A Helical Minibinder Against the Thioesterase YigI

The target was YigI, a medium/long-chain acyl-CoA thioesterase from Pseudomonadota.

Target sequence: MSGTEFSAEDGRAAVEAIISRSPYLSWLGLSVSDLQLGRIAAKARWREEWVANPVIGQTQGGILASLVDFAANFALFGNMGRPVLTIDLRVDYHRVAVKGDLIAEGSLVKLGRQVSVCEGRILDEEGRLIASGRGTFLTAPAEKSK

Starting binder sequence: SNEGLRQELLGQARELMEEQKNNWDLYELIFLILQETDDPQADLPAIEEEIEKLKAVLASGLSNAEKIKEIQKIVAAVMEANARYRRSQ

Predicted structure:
Amino acid sequence: MSGTEFSAEDGRAAVEAIISRSPYLSWLGLSVSDLQLGRIAAKARWREEWVANPVIGQTQGGILASLVDFAANFALFGNMGRPVLTIDLRVDYHRVAVKGDLIAEGSLVKLGRQVSVCEGRILDEEGRLIASGRGTFLTAPAEKSK
Amino acid sequence: SNEGLRQELLGQARELMEEQKNNWDLYELIFLILQETDDPQADLPAIEEEIEKLKAVLASGLSNAEKIKEIQKIVAAVMEANARYRRSQ
């Protein structure tokens, strides 16, 4: 078996398959724009069900937090070859987002053997920062029970 | 100056928000205008016109539902004005 080289195309396709099989990630309207080692860019297609108050039309903060978590988590996908569990996540909200698709960008900050740190940010279609966050993720290999 | 106008409009929007602190829908709608005014690429003269309309609507005898509808139009006009301004830069 040849050694495994990172393939951006294969990685992107694998994440798309994960999104497609996940009821929640597919509901969020996610699609992958780019996947690299330590980085992901994705688009989330707006839907009315994101709206918190229909008078205002704003995207609910929990939707934004989910997009940050996705971007930060899957920034590790090229490195890990799999999704990882989120240990914690902090999200900062910078701008109220109204109707429109969102761009989610994730970046690896520190790849650790047990725990890794990643960040994510959410932009509107005009490049304005909507939300950002940082999380820690479980990157340890699975261990057997004693 | 443009920055002086921005600070004046921000002050007006903040005052209007405080006046609506017990009317959550109007409070949040005015916040969107504040957010657009603070944008570095804001069309401040257009926003000034829309804030004058906002004041008139708030002072009117319209029902709460009618005020919401009119202010939703104002918010949309502000956002469209800023979008056109950004495209022209």

The 89-residue starting design laid its second and fourth helices against loops of the target. The binder's Asp25, Glu28, Leu29 and Gln72 met the loop bearing the target's Asn53, Val55 and Ile56. Its Phe31, Leu32, Gln35 and Met79 gathered around the target's Val96 and Val98, while its Glu36, Asp39 and Arg86 faced the target's Arg95, Glu126 and Arg128.

All structures and binding outcomes here were predicted by computation, not measured. Each round made replacements in the best design so far, called the reference.

Round 1. E36K replaced a glutamate in the binder's helix 2 that formed salt bridges with the target's Arg95 and Arg128. The variant was predicted to bind far more weakly than the reference and was dropped. It could not be placed reliably on the target. A positive lysine facing these arginines probably turned attraction into repulsion.

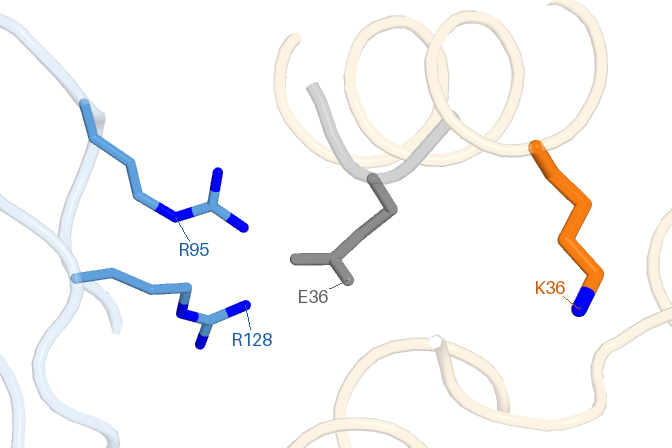
E36K laid onto the earlier design's pose, with the old side chain gray, the new one orange and the target's Arg95 and Arg128 blue. The close-ups each come from a single predicted structure, whose polar contacts are dashed; the text counts only contacts that most of the models share.

Round 2. A83T replaced a helix 4 alanine that only brushed the target's Glu126. The variant bound better in the prediction and became the reference. Threonine lightly touched both Glu126 and Arg128, and the binder's Arg87 gained a salt bridge with Glu126, although Leu32 lost its packing against the target's Val98. The benefit may have come indirectly, through the new ion pair.

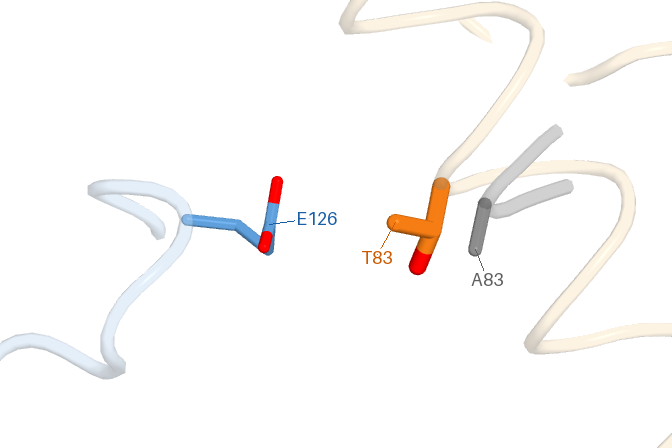
A83T beside the target's Glu126.

Round 3. Q35R and R86E were made together. Gln35, in helix 2, lay against the target's Arg95 and Val96 and hydrogen-bonded to the Val96 backbone. Arg86, in helix 4, bonded to the target's Glu126 backbone and rested on Arg128 despite their like charges. Much weaker binding was expected of this variant, and it was discarded. No dependable binding arrangement emerged. Either replacement could have put like charges together, Arg35 near Arg95 or Glu86 near Glu126, so the blame could not be assigned.

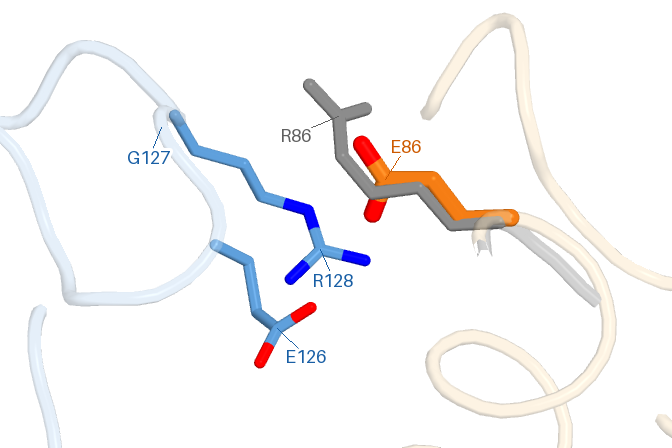
R86E laid onto the earlier design's pose, with the target's Glu126, Gly127 and Arg128.

Round 4. E52A replaced a helix 3 glutamate that had no lasting contact with the target. The modelled complex was about as stable as before, so the reference stood. Alanine made no contact either, consistent with a position outside the interface. Elsewhere, Leu32 regained the target's Val98 and Asp39 lost its salt bridge with the target's Arg95.

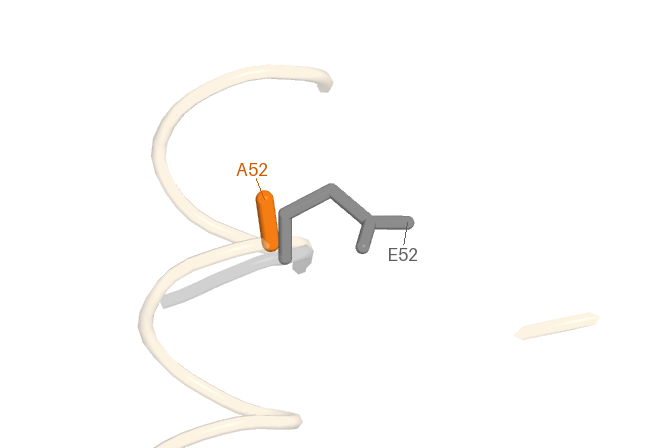
E52A, with no target residue close enough to be drawn.

Round 5. E28G removed a helix 2 side chain that lay against the target's Ile56. Relative to the reference, this strengthened the predicted association, and it was carried forward. Glycine only grazed Ile56. Leu32 recovered its packing against the target's Val98, while Leu29 lost Ile56 and Asp39 lost Arg95. A charged group may have been a poor neighbour for the nonpolar isoleucine, though the contacts alone did not explain the gain.

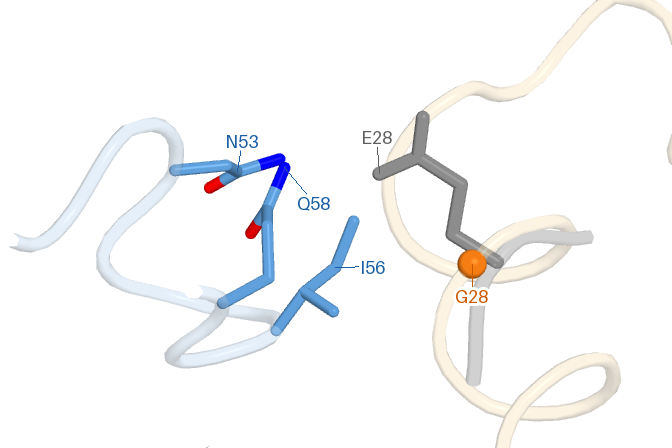
E28G near the target's Asn53, Ile56 and Gln58.

Round 6. W24P and G28Q altered helix 2, where Trp24 leaned on the target's Ile56 and Gly28 just reached it. Computed binding was lower, and neither replacement was kept. Pro24 made no persistent contact, whereas Gln28 and Leu29 settled against Ile56 and the Asp39 bridge to the target's Arg95 returned. Proline may have disturbed the helix, or a long polar side chain at position 28 may have been unwelcome; the pair did not distinguish these possibilities.

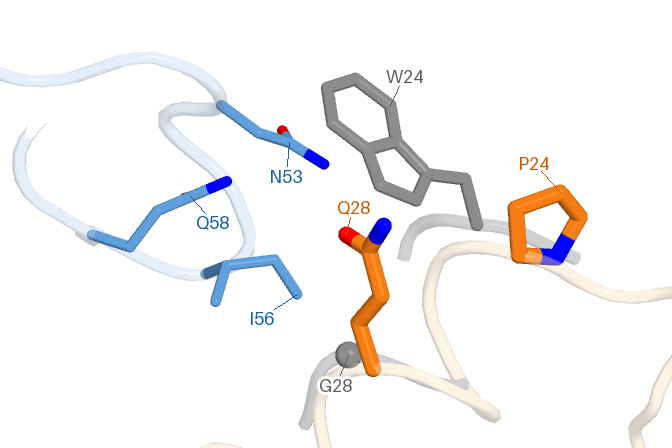
W24P and G28Q near the target's Asn53, Ile56 and Gln58.

Round 7. W24L and F31A removed aromatic rings from helix 2, where Trp24 met the target's Ile56 and Phe31 met its Val96. Variant and reference were predicted to bind about equally, and the reference stayed. Leu24 touched Ile56 only faintly, and Ala31 no longer held a contact. Neither ring appeared essential, unless opposing effects cancelled.

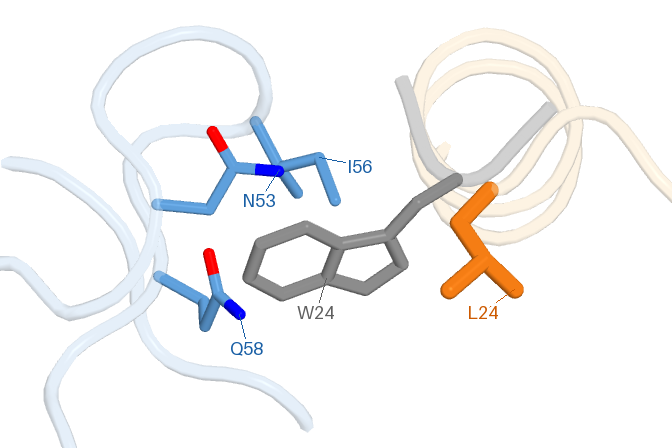
W24L near the target's Asn53, Ile56 and Gln58.

Round 8. L32V shortened a helix 2 leucine that nestled among the target's Ile56, Val96 and Val98. The variant bound worse than the reference in the model and was set aside. Valine merely skimmed Ile56 and Val96 and missed Val98; a restored bridge between Asp39 and the target's Arg95 did not compensate. This nonpolar patch seemed to need the reach of leucine.

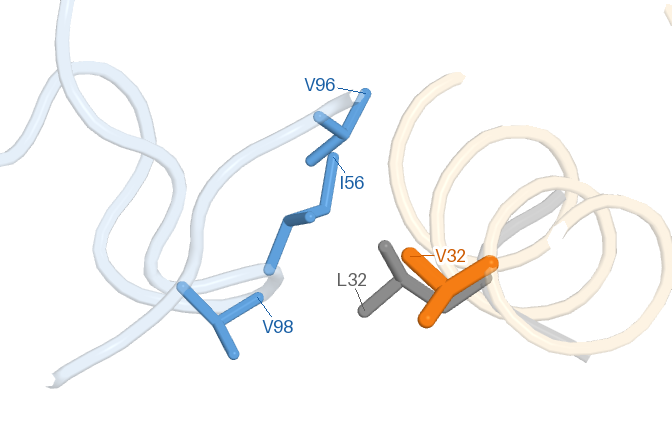
L32V among the target's Ile56, Val96 and Val98.

Round 9. M79R and T83P altered helix 4, where Met79 rested on the target's Val98 and Thr83 lay just within reach of its Glu126. The variant was expected to show far weaker binding and was rejected. Arg79 scarcely met Val98, and Pro83 made no lasting contact. The binder's Tyr85 now hydrogen-bonded to the target's Arg128, and its Arg84 came near that like charge. Proline may have distorted the helix, and arginine probably suited a valine surface poorly, but neither was tested alone.

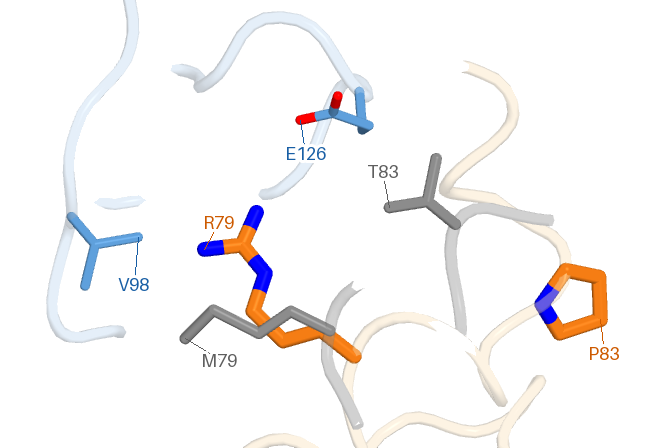
M79R and T83P with the target's Val98 and Glu126.

Round 10. W24Q replaced the helix 2 tryptophan lying on the target's Ile56, and Q41K replaced a loop glutamine with no regular target contact. Together they stabilized the predicted complex, and both entered the reference. Gln24 only brushed Ile56, and Lys41 stayed clear of the target. These contacts offered no explanation, and neither replacement could be credited separately.

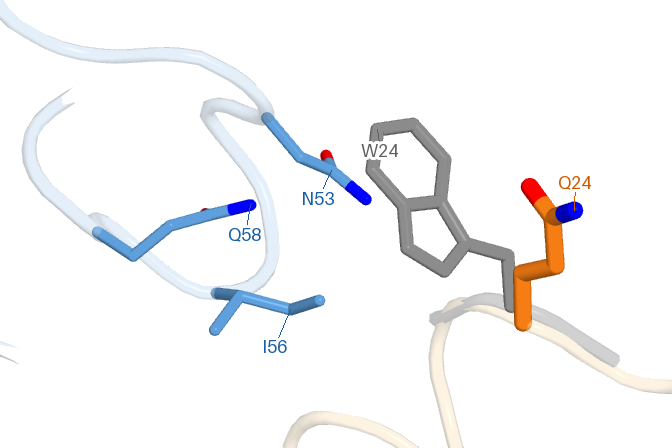
W24Q near the target's Asn53, Ile56 and Gln58.

Round 11. E49K reversed a charge in helix 3, at a position that did not engage the target. It left the computed association essentially unaltered and was not retained. Lysine also remained out of contact, presumably too distant for its charge to matter.

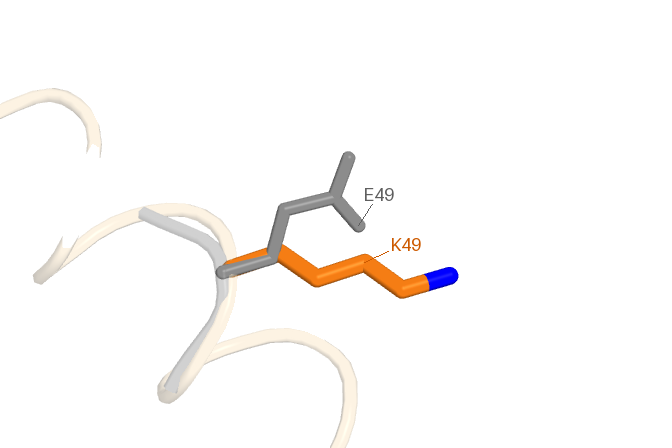
E49K, with no target residue near enough to appear.

Round 12. R86K replaced the helix 4 arginine that now lay against both Glu126 and Arg128 of the target. Predicted binding was lower, so arginine stayed. Lysine still met Glu126 and hydrogen-bonded to its backbone, but lost the packing against Arg128 while remaining near its charge. Arginine's flat guanidinium group can stack on another arginine, which may have offset the repulsion in a way that lysine could not.

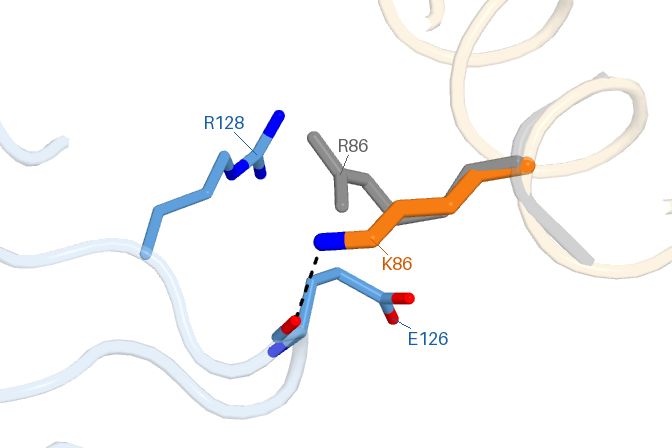
R86K beside the target's Glu126 and Arg128.

Round 13. E36Y and Q72K were combined. Glu36 paired with the target's Arg95 and Arg128, and Gln72, in helix 4, hydrogen-bonded to the target's Val55 backbone. The variant was modelled as binding far more weakly than the reference and was dropped. Tyr36 only grazed the arginines and Val98, Lys72 only grazed Pro54 and Val55, and the binder's Arg86 lost its packing against Glu126. The lost salt bridges, the lost hydrogen bond or both were plausibly responsible.

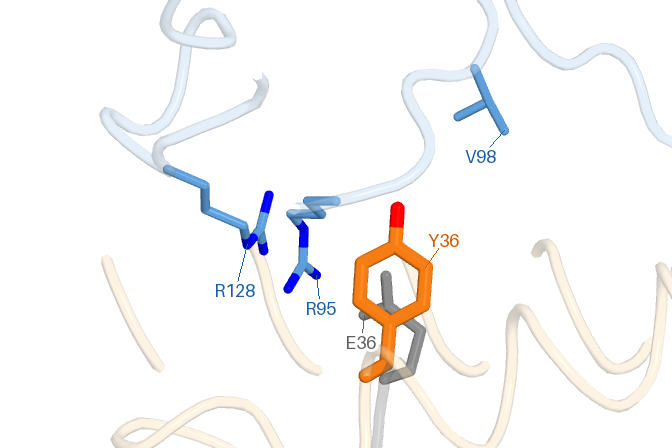
E36Y with the target's Arg95, Val98 and Arg128.

Round 14. E36Y alone replaced the glutamate bridging the target's Arg95 and Arg128. The variant was predicted to bind far worse and was not kept. Tyrosine again made only glancing contacts with those arginines and Val98, and a renewed bridge from Asp39 to Arg95 did not rescue it. Since both lysine and neutral tyrosine fared badly here, the negative charge itself appeared necessary. This replacement could account for the previous round's loss, leaving the effect of Q72K unknown.

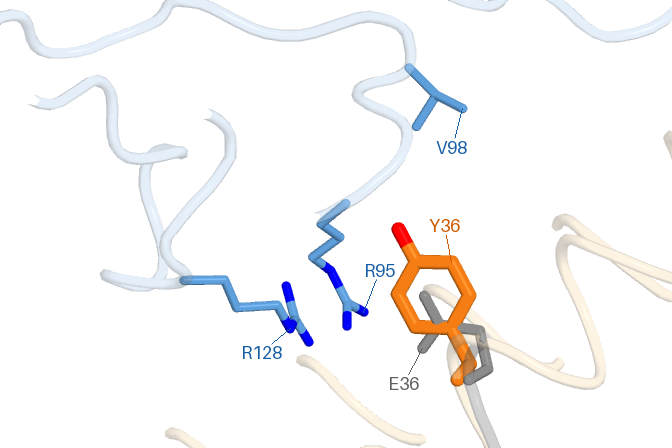
E36Y alone, facing the target's Arg95, Val98 and Arg128.

Round 15. E8K replaced a helix 1 glutamate with no sustained target contact. Binding was expected to be on par with the reference, which was retained. Lysine likewise stayed off the interface. The bridge between Asp39 and the target's Arg95 reappeared without evident benefit, suggesting that it was a marginal interaction.

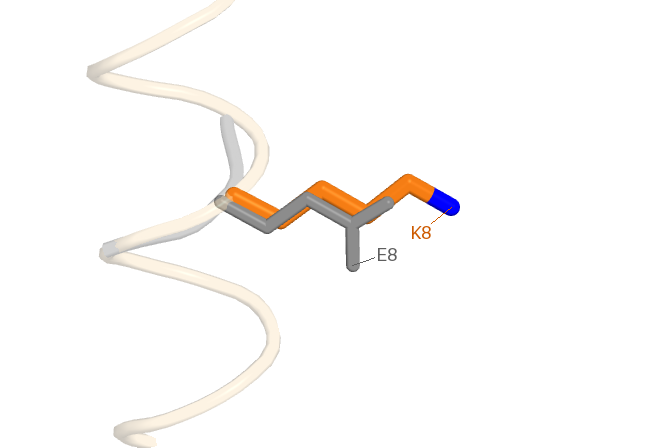
E8K, with no target residue within drawing range.

Round 16. L34K replaced a leucine that belonged to helix 2 but did not engage the target. The predicted stability of the complex was about unchanged, and the replacement was not adopted. Lys34 made no contact either. Even on a binding helix, a position that missed the target could apparently accept a charge.

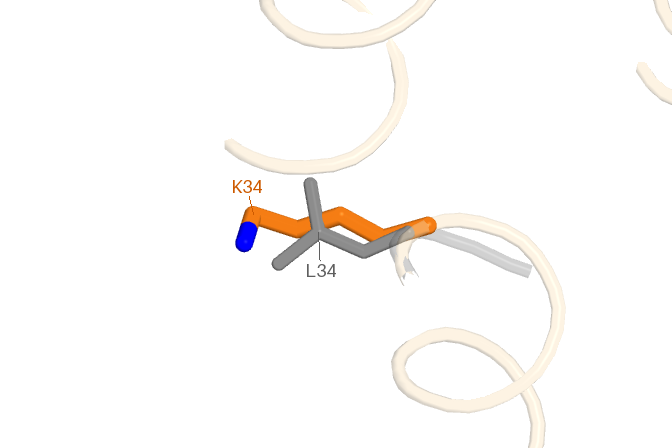
L34K, with no target residue close enough to be shown.

Round 17. D39Y replaced the loop aspartate that formed a salt bridge with the target's Arg128. This weakened the modelled association, and aspartate was kept. Tyrosine lay against Arg128, but an aromatic contact was apparently a poor substitute for an ion pair, as at position 36.

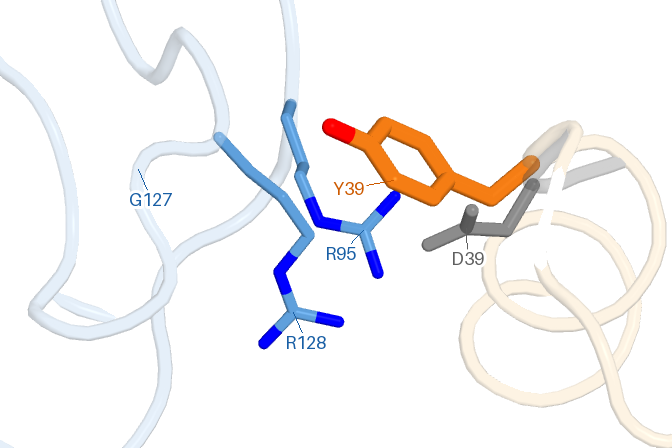
D39Y near the target's Arg95, Gly127 and Arg128.

Round 18. D25T replaced a helix 2 aspartate that hydrogen-bonded to the target's Asn53 and rested on its Val55. Computed binding was far lower, and the reference stood. Threonine kept the Val55 contact but lost the hydrogen bond, and Leu29 also came away from Val55. The carboxylate probably anchored this end of the helix, with a reach and charge that threonine lacked.

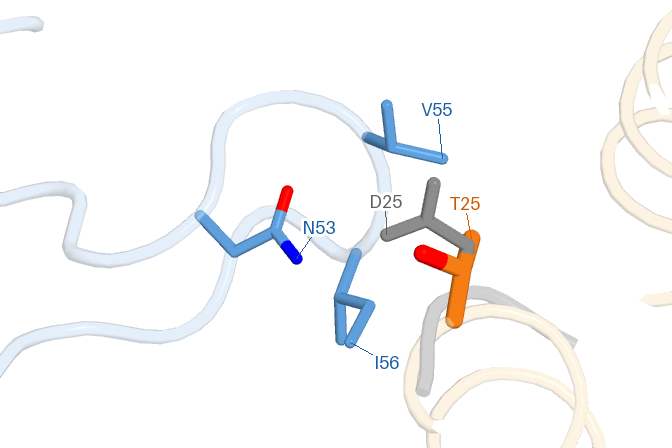
D25T beside the target's Asn53, Val55 and Ile56.

The best design overall was the reference established in round 10, carrying W24Q, E28G, Q41K and A83T. It was predicted to bind far better than the starting design, with a confidently modelled interface.

Final binder sequence: SNEGLRQELLGQARELMEEQKNNQDLYGLIFLILQETDDPKADLPAIEEEIEKLKAVLASGLSNAEKIKEIQKIVAAVMEANTRYRRSQ

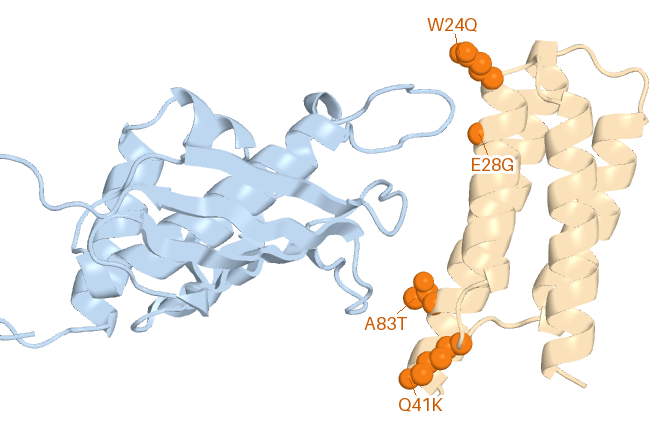
The final complex, with the target pale blue, the binder pale orange and the side chains that differ from the start as orange spheres.

The predictions favored a binder with carboxylates at its polar anchor points: Glu36 facing the target's Arg95 and Arg128, Asp39 facing Arg128, and Asp25 bonded to Asn53. They favored a nonpolar side chain of leucine's reach at position 32, spanning the target's Ile56, Val96 and Val98. Near the target's Glu126, they preferred arginine to lysine at position 86 and threonine to alanine at position 83, with Arg87 supplying a salt bridge. Gln35 and Gln72 bonded to the target's backbone and Met79 covered its Val98, but none was tested alone. Glycine was preferred to glutamate at position 28, and aromatic bulk at positions 24 and 31 seemed dispensable.

The predictions disfavored a positive charge at position 36, aromatic rings in place of the acids facing the arginines, threonine at position 25 and a shorter side chain at position 32. Helical prolines also warranted caution, although they were tried only alongside other replacements.